The target is a DUF86 domain-containing protein from the Rhizobium/Agrobacterium group.

Target sequence: MSFDRGRLLDHIEQMEEAAENAIAFVSNSEKIDVIRDIKTQMAVSMALVILGESVAKVLRLNPHIGDDHPEIPWMKIKAMRNLVAHDYFELEFEVVWKTVREDLPQLLAQLRALRHIHAQGE

Starting nanobody, numbered sequentially along its chain: EVQLVESGGGLVQPGGSLRLSCAASGFIISSISTSWVRQAPGKGLEWIGRIFTNGNVDYNPSLKSLVTISRDNSKNTLYLQMNSLRAEDTATYYCATLIYGLLTGRAKDYWGQGTTVTVSS

In silico complex, binder last:
């Protein structure tokens, strides 16, 4: 039972790191440069996949966390991962850019608060 | 700044053809889906079709035989080819796109000012 808390916290931290990486990958770049740069597109996309995979692991370990923390868009993060992973060649990078620049900073703040709430004895 | 500018409208005879252009700036036209929409005088908006990032096009079934949507990525420009024009095709023609965030769903509509097509003898 206590071992699942440690795993839960590790997966929350993985979500934070993935969000931080996606933000960092575009932080010093103009939008047009990012959208035309396949290396940056792939790096951001992989960070978003990791974010969604970590959500799946969090939900598996704590199935009620979505009800307890409805401010975090758990299902939209999973849907985003599926879109990026399975429909990559149809992906709308204008939408990805908006997501990373405008949506992820709010999510990162929410994830940091979540980890603080669930951190005990460490 | 995201901007869409339509051009190529004018007066055309019934049965004629016309190609409209939609020049995009502030975004990459091949990196988001974009639609053609029209509005006949005194009527509501009518969706014509939508081109996706992969180049596939989804058309309004009632207009499919009359229109072709295409894109020139090097010019960042969308086109609407119209054939066999009729008086009922008289309208203002717009291109439009919707850009949203995947996690919040917050969206902004971007529309051009439109270009007017008049089909008359």
């Amino acid at each position: 039972m206590s071992f699942d808390r440690g795993r839960l916290l590790d997966h929350i931290e993985q979500m934070e790191e993935a969000a931080e990486n996606a933000i960092a990958f575009v932080s010093n770049s103009e939008k047009i440069d990012v959208i035309r740069d396949i290396k940056t597109q792939m790096a951001v996309s992989m960070a978003l996949v990791i974010l969604g995979e970590s959500v799946a692991k969090v939900l598996r370990l704590n199935p009620h966390i979505g009800d307890d923390h409805p401010e975090i868009p758990w299902m939209k993060i999973k849907a985003m991962r599926n879109l990026v992973a399975h429909d990559y060649f149809e992906l709308e990078f204008e939408v990805v850019w908006k997501t990373v620049r405008e949506d992820l900073p709010q999510l990162l703040a929410q994830l940091r608060a979540l980890r603080h709430i669930h951190a005990q004895g460490e | 700044e995201v901007q869409l500018v339509e051009s190529g409208g004018g007066l055309v005879q019934p049965g004629g053809s016309l190609r409209l252009s939609c020049a995009a700036s502030g975004f990459i036209i091949s990196s988001i889906s974009t639609s053609w929409v029209r509005q006949a005088p005194g009527k509501g908006l009518e969706w014509i079709g939508r081109i996706f990032t992969n180049g596939n096009v989804d058309y309004n079934p009632s207009l499919k035989s009359l229109v072709t949507i295409s894109r020139d990525n090097s010019k960042n420009t969308l086109y609407l080819q119209m054939n066999s024009l009729r008086a009922e095709d008289t309208a203002t023609y717009y291109c439009a796109t919707l850009i949203y965030g995947l996690l919040t769903g917050r969206a902004k509509d971007y529309w051009g000012q439109g270009t007017t097509v008049t089909v008359s003898s």

All structures and effects on binding here were computed, and none has been tested experimentally.

## Trial 1: T104S+R106Y

The CDR3 swaps T104S+R106Y left predicted affinity about where it started. The binder's Thr104 had rested against target Asp103, hydrogen bonding through both backbone and side chain. Serine kept only the backbone bond and added another to target Lys76. Binder Arg106 had merely grazed target Lys98, and tyrosine found no lasting partner. The starting design was kept.

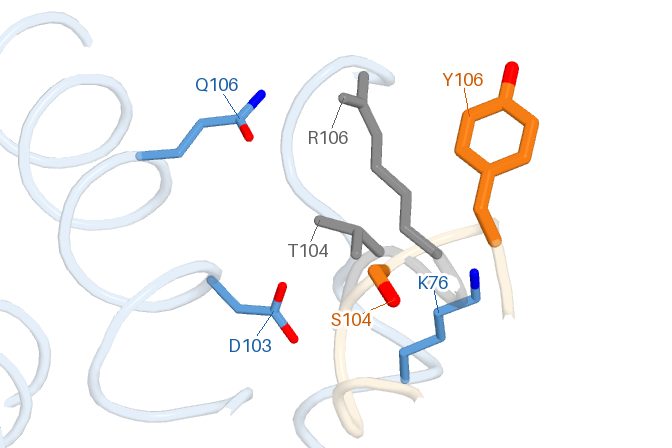
T104S+R106Y near target Lys76, Asp103 and Gln106, with old side chains in gray, new ones in orange and target residues in blue. Each close-up shows one of several predicted models, with close polar atoms joined by dashes; the text counts only contacts that most of the models share.

## Trial 2: T53V

With T53V, in CDR2, the nanobody was predicted to bind better. Its Thr53 had hydrogen bonded to the backbone of target Glu90 and leaned on Glu92. Valine, which has a methyl in place of the hydroxyl, gave up the bond and lay against both glutamates. Their side chains are partly hydrocarbon, so a nonpolar neighbor may suit them better than a hydroxyl that must shed water. T53V was carried forward.

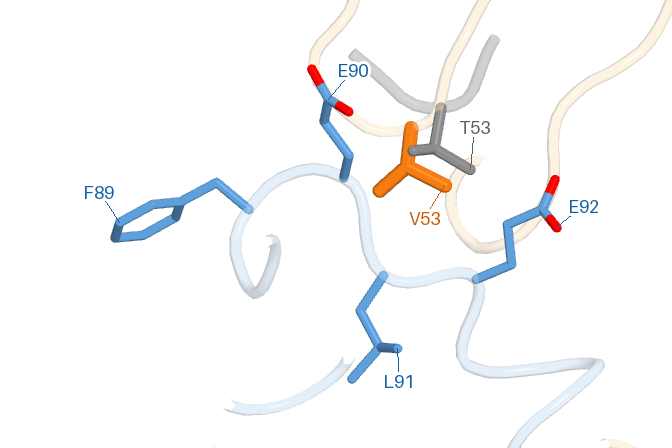
T53V beside target Phe89, Glu90, Leu91 and Glu92.

## Trial 3: I28Y+G101A

I28Y+G101A ranked level with the best design so far and was not kept. In CDR1, binder Ile28 had touched target Ile32, Ile35 and Arg36, and tyrosine let go of Ile35. In CDR3, alanine settled against target Lys98, which glycine had hardly reached. Small gains and losses may have canceled.

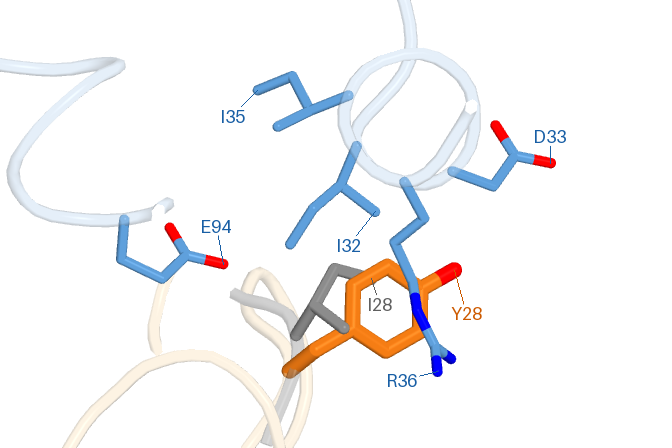
I28Y beside target Ile32, Ile35, Arg36 and Glu94.

## Trial 4: G26Y+S33H+L103S

Predicted affinity fell sharply with G26Y+S33H+L103S, and the variant was dropped. It could not be placed reliably on the target, leaving only the old contacts as clues. Binder Gly26 and Ser33 had hydrogen bonded to target Lys31 and Glu92, respectively, while binder Leu103 had nestled among target Lys76, Ile77, Met80, Thr99 and Asp103. Serine would probably leave that space unfilled, but either bulky CDR1 swap could also have been responsible.

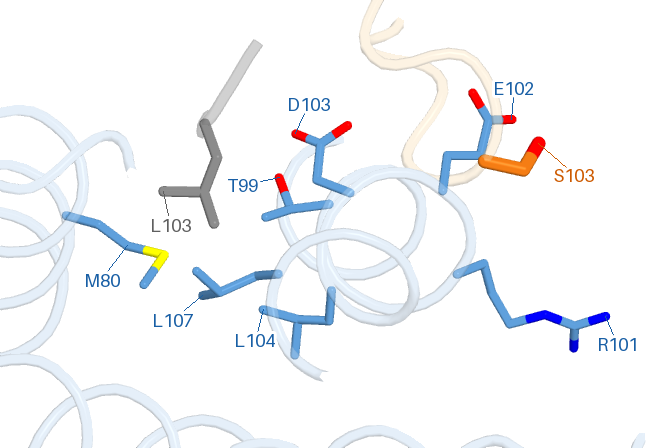
L103S laid onto the earlier design's pose, near target Met80, Thr99, Asp103 and Leu107.

## Trial 5: I28Y+T104S

Pairing the swaps I28Y+T104S was expected to make little difference. The binder's Tyr28 now lay against target Lys31, Ile32 and Ile35, leaving Arg36, and its Ser104 held target Asp103 through the backbone alone. Binder Gly26 also lost its bond to target Lys31. The interface apparently tolerated this rearrangement without profiting, and the best design so far stayed unchanged.

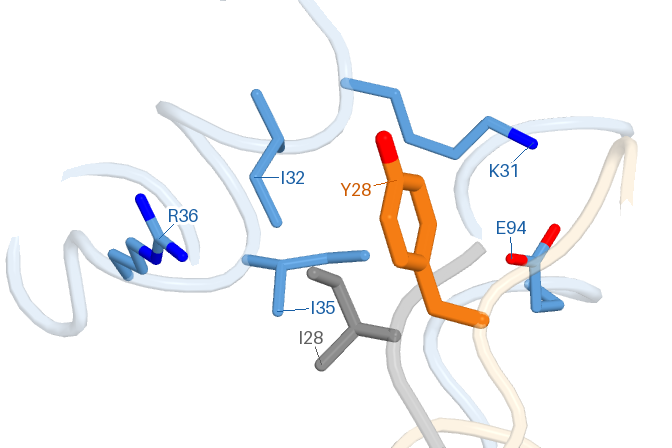
I28Y among target Lys31, Ile32, Ile35 and Arg36.

## Trial 6: I28T

On its own, I28T ranked lower and was set aside. Threonine preserved the backbone hydrogen bond to target Glu94 and still touched Ile35, but lost Ile32 and Arg36. This helical patch of the target seems to need a larger, more hydrophobic partner.

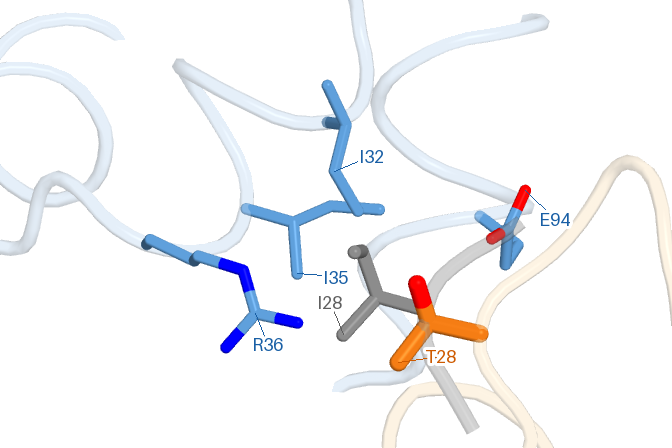
I28T facing target Ile32, Ile35, Arg36 and Glu94.

## Trial 7: S31Y+L102S

The S31Y+L102S variant was predicted to bind far worse and was discarded, with no dependable model of its complex. Binder Ser31 had paired its backbone with that of target Phe93 and Glu94, a close approach that tyrosine might obstruct. Binder Leu102 had covered target Met80, Val95 and Thr99, a largely nonpolar surface poorly suited to serine. The effects of the two swaps could not be separated.

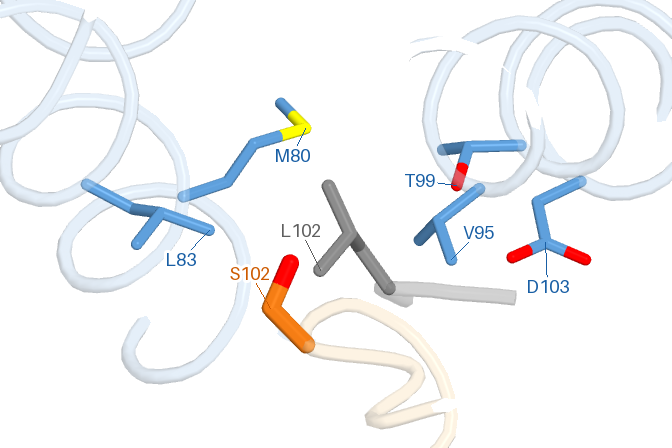
L102S superimposed on the earlier design's pose, with target Met80, Leu83, Val95 and Thr99.

## Trial 8: S31G+G101A+T104S

Predicted affinity rose with S31G+G101A+T104S, and all three swaps joined T53V in the best design so far. The binder's Gly31 retained the backbone pairing with target Phe93 and Glu94, which evidently needed no side chain. Its Ala101 rested on target Lys98, and its Ser104 kept both backbone and side-chain bonds to target Asp103.

G101A and T104S had each appeared in neutral pairs, which makes it tempting to credit S31G. That swap was never tried alone, however, and the contacts did not clearly explain the gain.

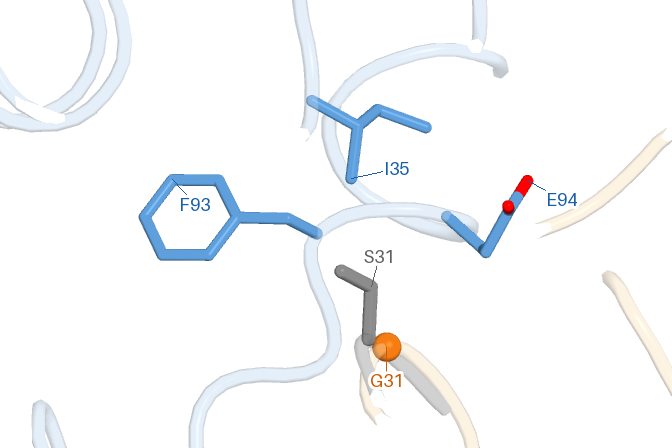
S31G next to target Ile35, Phe93 and Glu94.

## Trial 9: F27Y+G31K+L102T

F27Y+G31K+L102T was expected to hurt badly and was not adopted. No trustworthy binding mode emerged. Previously, binder Phe27 had touched target Glu94, and binder Leu102 had spanned target Met80, Leu83, Val95 and Thr99. As in trial 7, a large side chain arrived at binder position 31 while Leu102 became smaller and more polar. Either could explain the loss, and F27Y may have contributed.

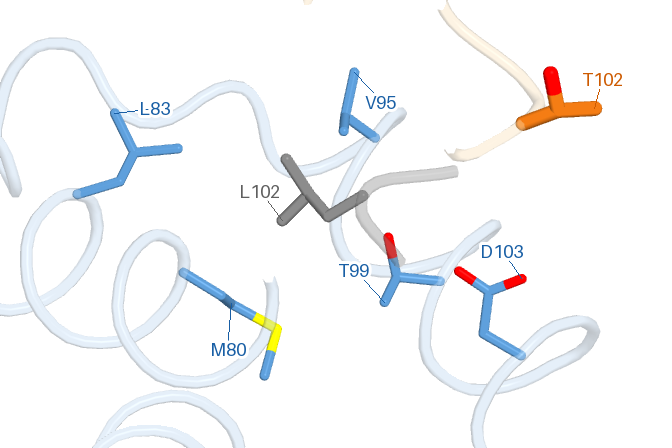
L102T laid onto the earlier design's pose, beside target Met80, Leu83, Val95 and Thr99.

## Trial 10: G26M+F27G+S104H

The combination G26M+F27G+S104H ranked far lower and was dropped, its position on the target uncertain. In CDR1, moving the glycine and removing the aromatic ring could have reshaped the stretch that met target Lys31 and Glu94. In CDR3, histidine may have been too bulky to reproduce serine's hydrogen bonds with target Asp103.

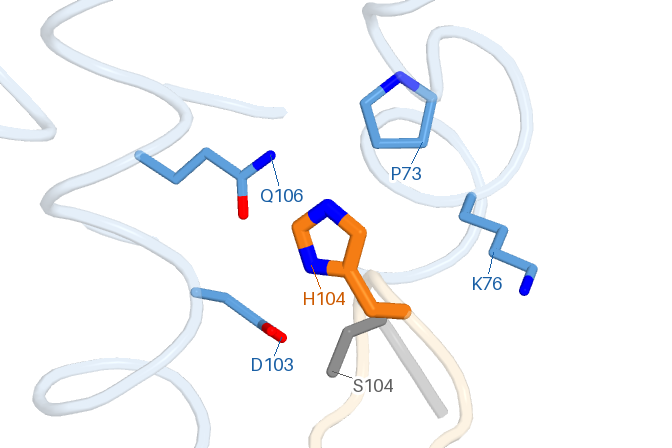
S104H near target Pro73, Lys76, Asp103 and Gln106.

## Trial 11: Y100D

Predicted affinity fell with the single CDR3 swap Y100D. The binder's Tyr100 had lain against target Val95, whereas aspartate only brushed Val95 and Lys98 and formed no salt bridge. Lost hydrophobic cover over the valine is the likely cause, and the tyrosine stayed.

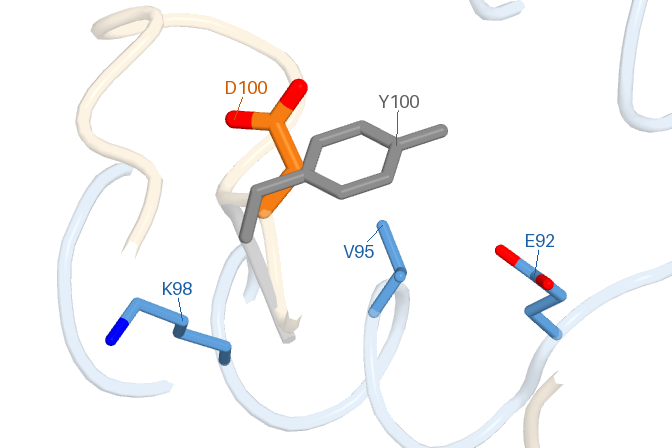
Y100D with target Glu92, Val95 and Lys98.

## Trial 12: I28Y+K108D

I28Y+K108D was expected to help, and both swaps were carried forward. In CDR3, binder Lys108 had made no persistent contact, but aspartate formed a salt bridge with target Lys98, despite lying near the like charge of target Glu102. Binder Tyr28 again traded target Arg36 for Lys31, and binder Phe27 lost touch with target Glu94. Since I28Y had twice featured in neutral pairs, the salt bridge is the more plausible source of the gain, although K108D was never isolated.

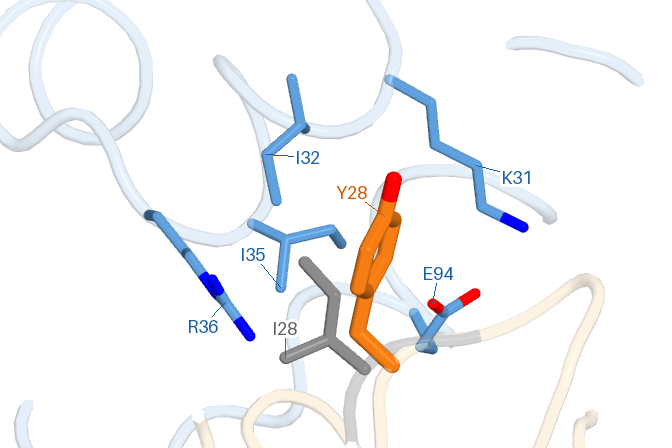
I28Y against target Lys31, Ile32, Ile35 and Arg36.

## Trial 13: Y28N+Y100K

With Y28N+Y100K, the design was predicted to bind worse, so both tyrosines were retained. Binder Asn28 kept target Ile35 and the backbone bond to Glu94 but lost Lys31 and Ile32, while binder Lys100 scarcely reached target Val95. New contacts between binder Asn54 and target Glu90 apparently could not compensate. Both charges had now loosened the contact at binder position 100, suggesting that nonpolar surface mattered more there.

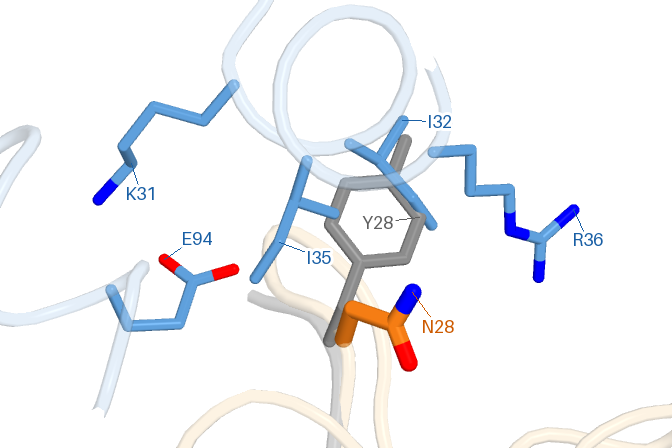
Y28N beside target Lys31, Ile32, Ile35 and Glu94.

## Trial 14: Y28F+L102F+R106E

Y28F+L102F+R106E ranked lower than the best design so far and was not kept. The contacts offered little explanation. Both new phenylalanines touched the same target residues as their predecessors, and binder Phe102 even added a backbone bond to target Asp103. Its rigid ring may have fitted less comfortably than leucine, or binder Glu106 may have been repelled by target Glu102, which the arginine had skimmed.

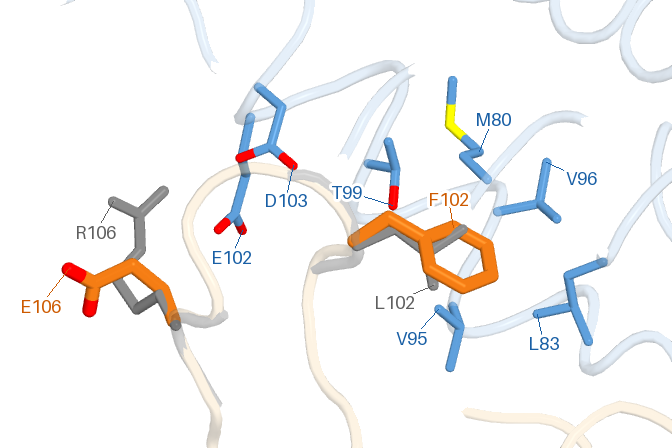
L102F+R106E with target Met80, Leu83, Val95, Thr99, Glu102 and Asp103.

## Trial 15: R106K

R106K left predicted affinity essentially unchanged. The binder's Arg106 had only glancing contact with target Lys98 and Glu102, and lysine kept the positive charge while just brushing Lys98. Binder Gly26 lost its bond to target Lys31 at no evident cost. The result suited a conservative swap at the rim of the interface, and arginine stayed.

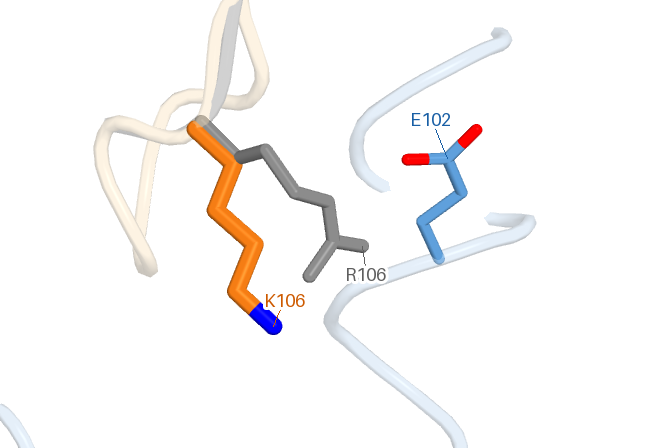
R106K near target Glu102.

## The final design

The overall best design came from trial 12. It carried I28Y+S31G+T53V+G101A+T104S+K108D, had a confidently modeled interface and was predicted to bind far better than the starting nanobody.

Final sequence: EVQLVESGGGLVQPGGSLRLSCAASGFYISGISTSWVRQAPGKGLEWIGRIFVNGNVDYNPSLKSLVTISRDNSKNTLYLQMNSLRAEDTATYYCATLIYALLSGRADDYWGQGTTVTVSS

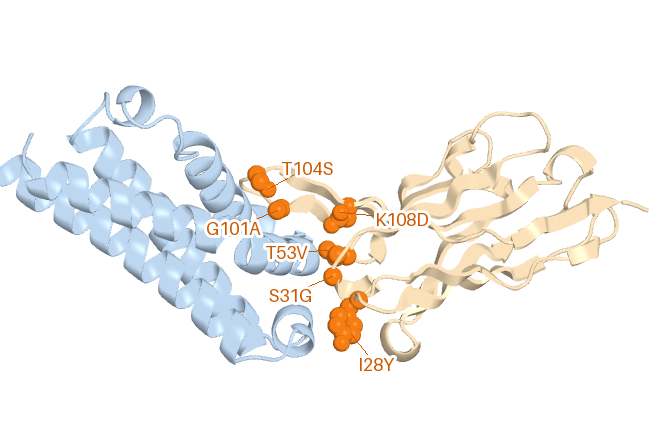
The final complex, with the target in pale blue, the binder in pale orange and side chains that differ from the start as orange spheres.

## What this target wants from a binder

The predictions favor hydrophobic side chains against the target's helices. In CDR3, that means Tyr100 on target Val95, with Leu102 and Leu103 covering the surface around target Ile77, Met80 and Leu83. In CDR1, position 28 favors a sizable residue such as isoleucine or tyrosine against target Ile32 and Ile35. In CDR2, valine is preferred to threonine at position 53, beside target Glu90 and Glu92.

Small residues are favored where the binder's backbone makes hydrogen bonds: Gly31 with target Phe93 and Glu94, Ser33 with target Glu92, and serine or threonine at 104 with target Asp103. Target Lys98 appears to welcome the binder's Ala101 and an acidic partner at 108, while binder position 106 contributes little direct contact.

The predictions argue against short polar residues at binder position 28 and charged ones at 100. Above all, they disfavor combinations that put bulk at positions 26, 31, 33 or 104 while stripping away Phe27 or either of the two CDR3 leucines, though the share of each swap in those losses remains unresolved.